The target was a DUF7668 domain-containing protein from Stenotrophomonas: MVRKDLHNETAVDDAFRPTLTWMADEIAAGRAPRASNVRLRTADTWDVIVDIVEDYGETLVSLPEAAWATSVSHWMGGHWHVLVDLYTAAEGQSDLVMDVSIAETEAGFEYILHLVYVP

The starting binder was a nanobody: QVQLVESGGGLVQAGGSLRLSCAASGFRLGFPLMGWYRQAPGKQRELVAAIRADGITNYGDSVKGRFTISRGNAKNTVYLQMNSLSVEDTAVYYCARRLDYDYDYDDPDSMDYWGQGTQVTVSS

Backbone model:
Amino acid sequence: MVRKDLHNETAVDDAFRPTLTWMADEIAAGRAPRASNVRLRTADTWDVIVDIVEDYGETLVSLPEAAWATSVSHWMGGHWHVLVDLYTAAEGQSDLVMDVSIAETEAGFEYILHLVYVP
Amino acid sequence: QVQLVESGGGLVQAGGSLRLSCAASGFRLGFPLMGWYRQAPGKQRELVAAIRADGITNYGDSVKGRFTISRGNAKNTVYLQMNSLSVEDTAVYYCARRLDYDYDYDDPDSMDYWGQGTQVTVSS
């Protein structure tokens, strides 16, 4: 059971990491991460992410294991709010985060990509 | 837990400028929406300016063209640059933020956190 703690940020639960890694890797490859359990918040979300990443000016890379040392999760009372620290070739850990909400479903978890941005 | 710390308020002559700042502290949070609201004596709290995480801004009609909201280089910080101030801008200015991904910036009741407010007084 994934931890639900209204009062504390936590590390990102191991249960979320495979899907979040896949989402980050799709973004780094220039693809919108869509799957049966992964959707974007709005029709415009992908276009906005593309613009922000282009304006940032560094090349995203596949998400390394090191990302989990700094990425955070917060239970909001009905879903988790997760910030995943993204990596670029030039910087290692970048200023960009992947902002995802995660809800429980009968089949597991649903992931909603809200944005990639400098918070 | 989460705290909003406001600064930059004060007394200024009409036609002058002030820059307000708001820093969020506590959890490492995204901020889908942060903004400034103001309340003059005897009036309802009203939107001044809001900025979404995607950079889209919205302004109250009475401040459009004079005020600019922006995100700072430091994470979780927003600014309000107030130019061409008039006595009608005198109010307590509040920083607010919304944690939900709903972008309804026109409804102050939808905000999750509020600062304590900073007084801006414009003398003629």

Residues are numbered sequentially along each chain, not by an antibody scheme. All structures and outcomes came from comparing computed complexes, and none was measured.

The site lay across the target's strands, with helices and loops at its margins. From the binder's CDR1 loop, F27 rested against target H7, N8, E9 and H74, R28 formed a salt bridge with target D85, and F31 met target Y117 and P119. A53 in CDR2 also touched target Y117, while framework K75 lay against target D95 and P119. From CDR3, L99 reached target M76, and Y101 reached target R41 and H114.

Calculations indicated that the first mutation, R to H at position 28 in CDR1, was roughly neutral toward complex formation. Besides its salt bridge, arginine had hydrogen-bonded to target E9 and T70 and leaned on target V72. Histidine lay against target V72 and L83 and hydrogen-bonded to target D85. Elsewhere, binder F27 lost most of its contacts, while CDR3 gained hydrogen bonds to target H79 and H81, perhaps an even trade. The start remained the best design so far.

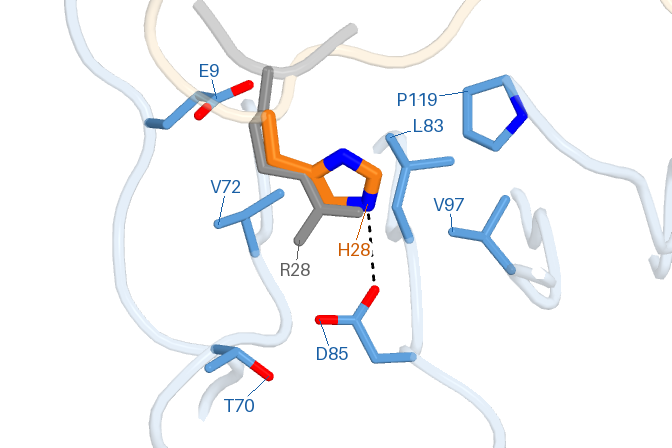
R to H at position 28, with the old side chain gray, the new one orange, and target residues including E9, V72 and D85 blue. These views use one predicted model apiece and draw its polar contacts as dashes; the text follows the consensus of the predictions, so the two can differ.

R to E at position 52 in CDR2 was flagged as making little difference to predicted affinity. Neither side chain held a steady contact with the target, which may explain why reversing the charge was tolerated, although binder L99 slipped off target M76. The mutation was not kept.

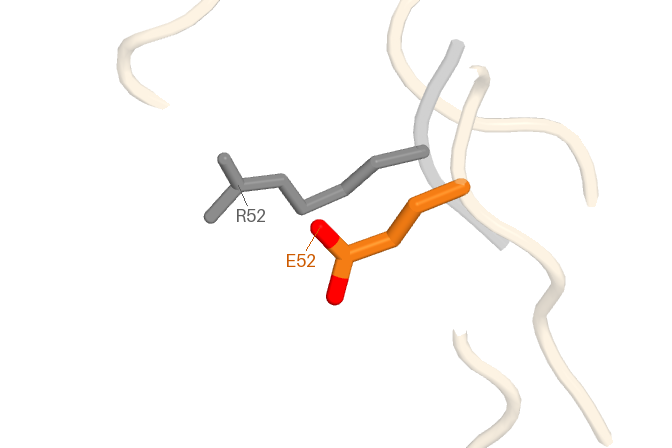
R to E at position 52, with no target residue near enough to draw.

The candidate with D to W at position 54 in CDR2 was predicted to bind less strongly. Aspartate had only grazed target V48, I52 and L115. Such nonpolar neighbours might seem to invite tryptophan, but the variant could not be placed reliably, possibly for lack of room.

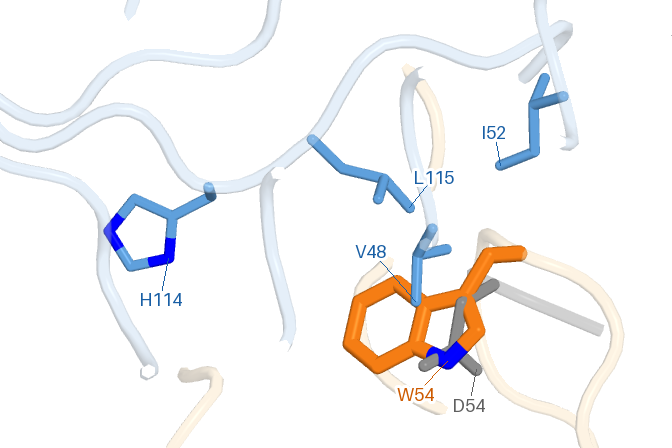
D to W at position 54, overlaid on the earlier pose beside target V48, I52 and L115.

With Y to H at position 101 in CDR3, binding was expected to stay about level. Tyrosine had lain against target R41 and H114, with a backbone hydrogen bond to the former. Histidine gave up target R41, stayed against target H114 and hydrogen-bonded to target D99. Contacts elsewhere shifted as they had with histidine at position 28. A smaller aromatic ring apparently sufficed, but the start was retained.

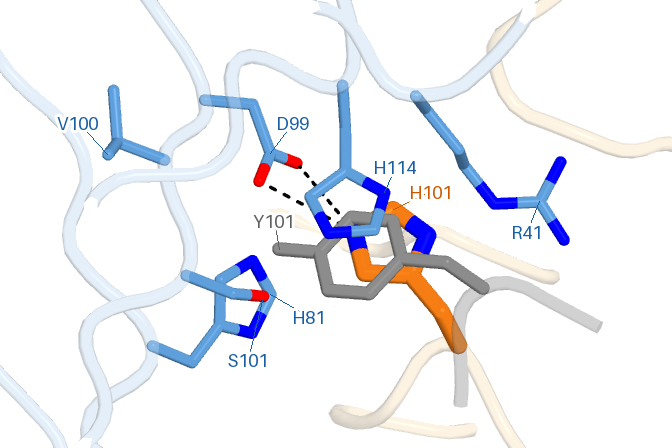
Y to H at position 101, near target R41, D99 and H114.

In the calculations, D to S at position 102 in CDR3 disfavored complex formation. Aspartate had made only glancing contact with target R41, yet with serine the binder's placement became uncertain. Attraction between opposite charges, which needs no close packing, may have been lost.

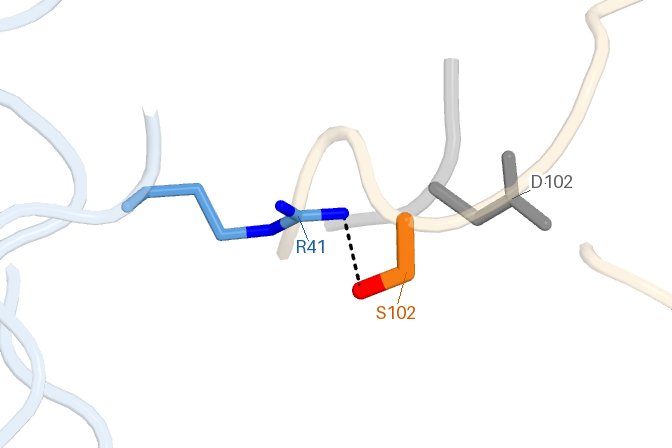
D to S at position 102, beside target R41.

Y to T at position 101 was flagged for a predicted loss of affinity. No dependable arrangement of the complex emerged. Threonine is short and branched, and probably could not replace the broad face that tyrosine had presented to target R41 and H114.

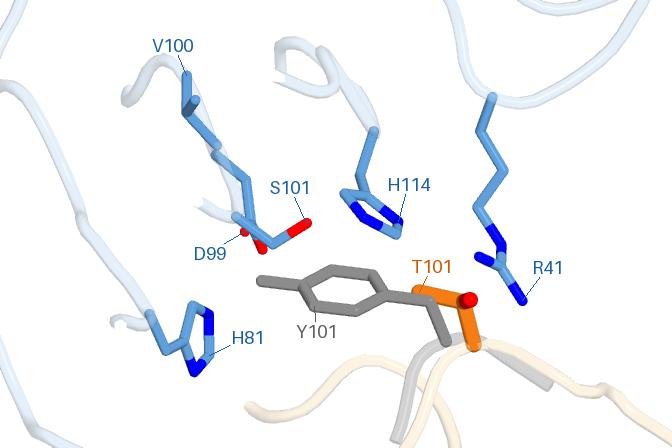
Y to T at position 101, overlaid on the earlier pose near target R41, D99 and H114.

The candidate with Y to N at position 101 was predicted to bind far less strongly, and its position on the target was unresolved. Asparagine can mimic some of histidine's hydrogen bonding, so the contrast suggested that polar groups alone could not replace a ring against target H114.

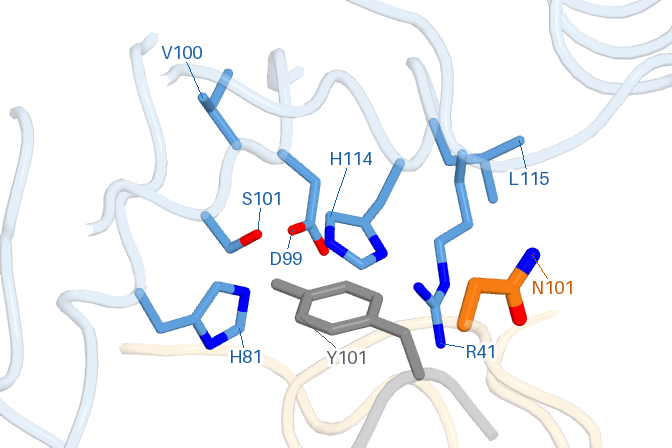
Y to N at position 101, near target R41, H114 and L115.

With R to Y at position 28, binding was expected to fall. The model offered no trustworthy contacts to compare. Arginine and histidine had both engaged target D85, and tyrosine's rigid, uncharged ring may have held its hydroxyl poorly for that purpose.

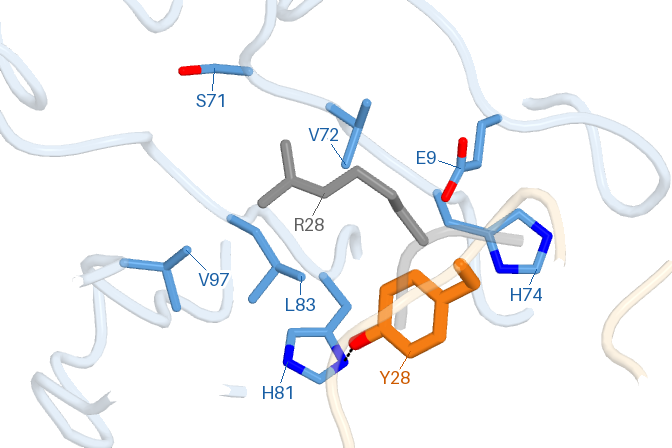
R to Y at position 28, near target E9, V72 and L83.

Calculations indicated that Y to E at position 101 disfavored the complex, whose geometry was left in doubt. Glutamate might have been thought a partner for target R41, but it lacked a ring and may also have been repelled by target D99.

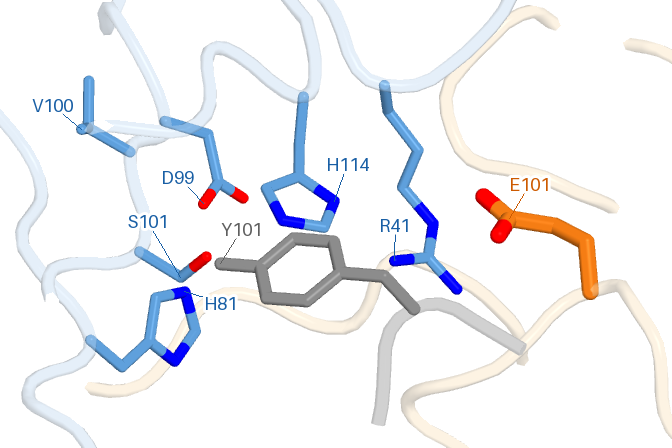
Y to E at position 101, overlaid on the earlier pose near target R41, D99 and H114.

Y to L at position 101 was flagged for a large loss of predicted affinity. The binder found no well-defined seat. Hydrophobicity alone seemed insufficient beside target R41 and H114, whose flat side-chain groups tend to suit aromatic partners.

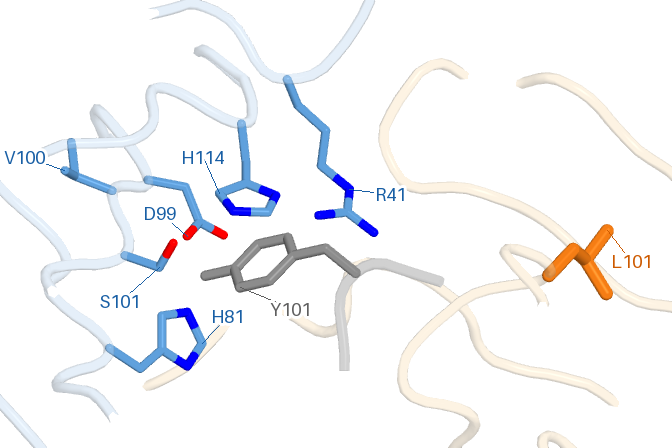
Y to L at position 101, overlaid on the earlier pose near target R41, H81 and H114.

The candidate with R to P at position 28 was modelled as a weaker binder, with no clear orientation on the target. Proline offers no polar side chain for target D85 or T70, and its constrained backbone may also have disturbed the hydrogen bond to target E9.

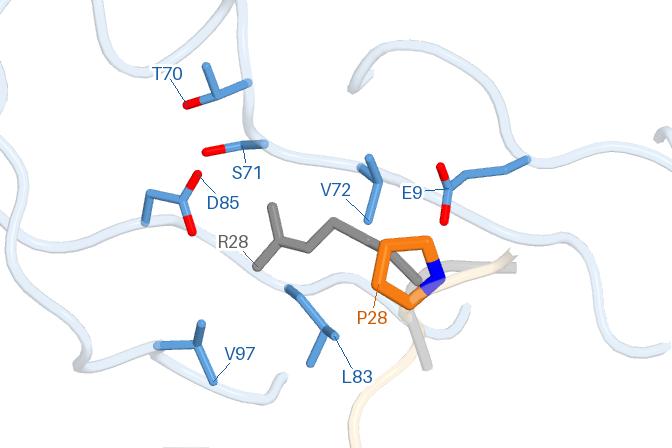
R to P at position 28, near target E9, T70 and D85.

With L to W at position 99 in CDR3, binding was expected to drop sharply. Leucine had made a nonpolar contact with target M76, whereas the tryptophan variant could not be located with any assurance. The larger side chain may have crowded this part of the site. The start was still the best design so far.

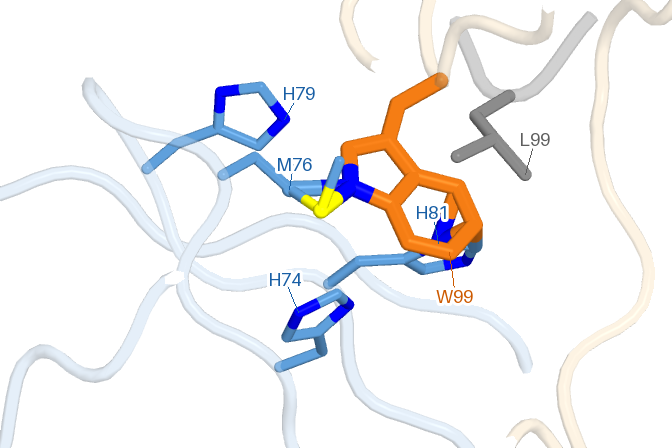
L to W at position 99, near target H74, M76, H79 and H81.

In the calculations, Y to W at position 101 favored complex formation. The backbone hydrogen bond to target R41 was lost, but tryptophan still lay against target R41 and H114, extended onto target D99, L115 and Y117, and hydrogen-bonded to target H114. Its broad indole ring plausibly covered the strands more fully. That reading fitted the whole series at this position, where aromatic side chains held level or improved and all the others tried fell behind. This candidate became the best design so far.

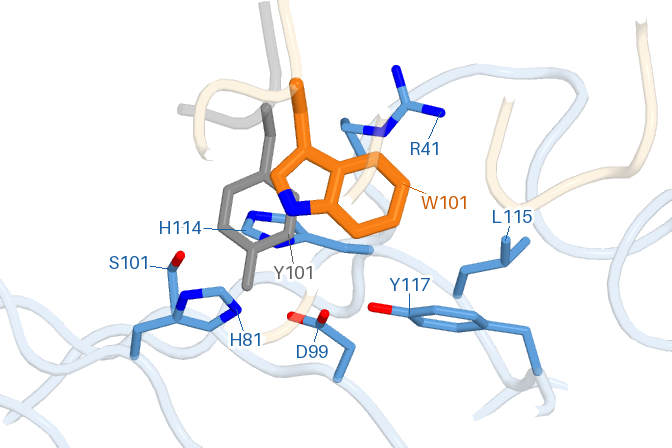
Y to W at position 101, among target R41, D99, H114, L115 and Y117.

Added to that design, F to M at position 27 in CDR1 was flagged for a gain in predicted affinity. Phenylalanine had touched the target loop at H7, N8 and E9 as well as target H74, and methionine kept only the last. A flexible side chain may have fitted more easily, though the contacts did not explain the gain. M27 was carried forward with W101.

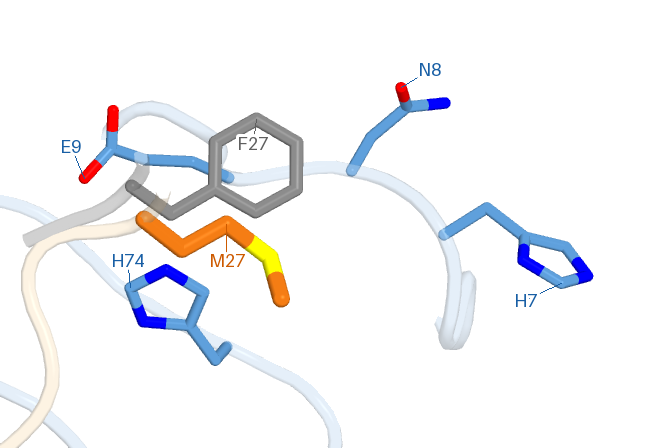
F to M at position 27, near target H7, N8, E9 and H74.

The candidate adding R to T at position 98 in CDR3 was predicted to bind more strongly. Neither residue touched the target consistently. Binder F31 lost its contacts with target Y117 and P119, and binder W101 drew away from target D99. These changes did not account for the improvement, which may have arisen indirectly through the shape of the loop. T98 was kept.

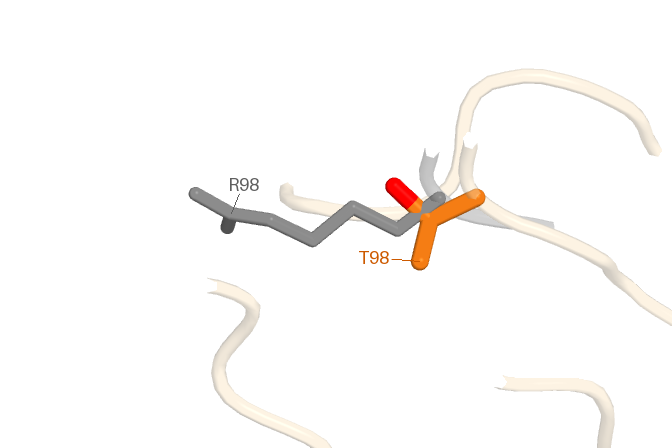
R to T at position 98, with no target residue near enough to draw.

With G to K at position 30 in CDR1, binding was expected to fall far below that of the best design so far. Glycine had just brushed target H81, L83, D99 and Y117, and lysine left the complex poorly defined. The loop probably passed too close to the strands to accommodate a long, charged side chain. Glycine was retained.

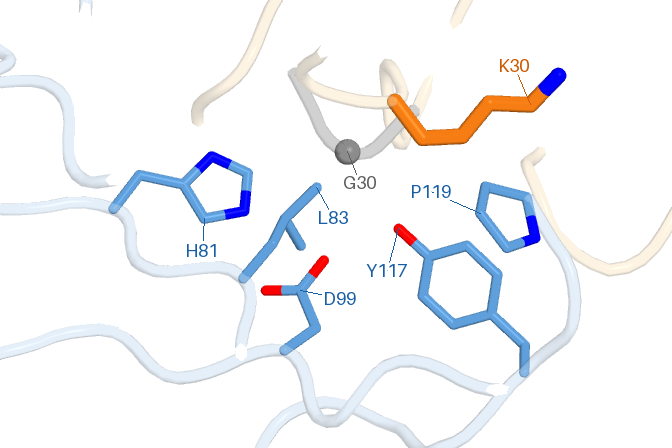
G to K at position 30, near target H81, L83, D99 and Y117.

The best design overall combined M27, T98 and W101, and it ranked far above the start, with a confidently predicted interface: QVQLVESGGGLVQAGGSLRLSCAASGMRLGFPLMGWYRQAPGKQRELVAAIRADGITNYGDSVKGRFTISRGNAKNTVYLQMNSLSVEDTAVYYCARTLDWDYDYDDPDSMDYWGQGTQVTVSS

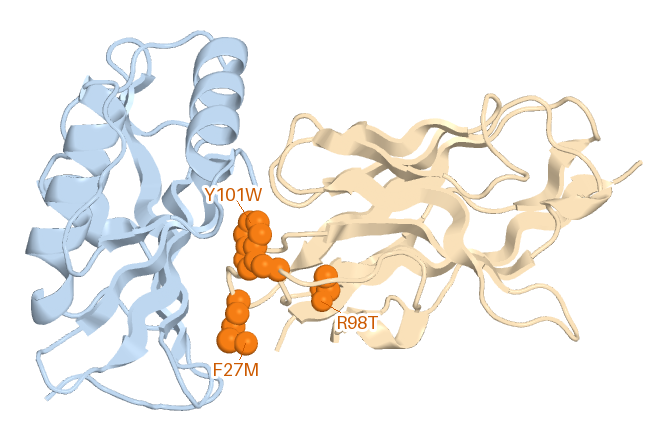
The final complex, with the target pale blue, the binder pale orange and the side chains that differ from the start as orange spheres.

Against this target, the predictions favored a binder anchored by CDR1 and CDR3. Position 101 called for an aromatic ring, best of all tryptophan, spread across target R41, H114, L115 and Y117. Position 28 called for a polar partner to target D85, with arginine retained and histidine about equal. Nonpolar M27 and L29 of the binder lay against target H74, with methionine preferred to phenylalanine at 27, while binder A53, D54 and K75 met target Y117, V48 and D95, respectively. Away from direct contact, threonine was preferred to arginine at 98.

The predictions disfavored non-aromatic residues at binder position 101, tyrosine or proline at 28, tryptophan at 54 or 99, lysine in place of G30, and serine in place of D102. Added bulk was favored only where it enlarged an existing aromatic contact, and a residue that scarcely touched the target was not necessarily free to change.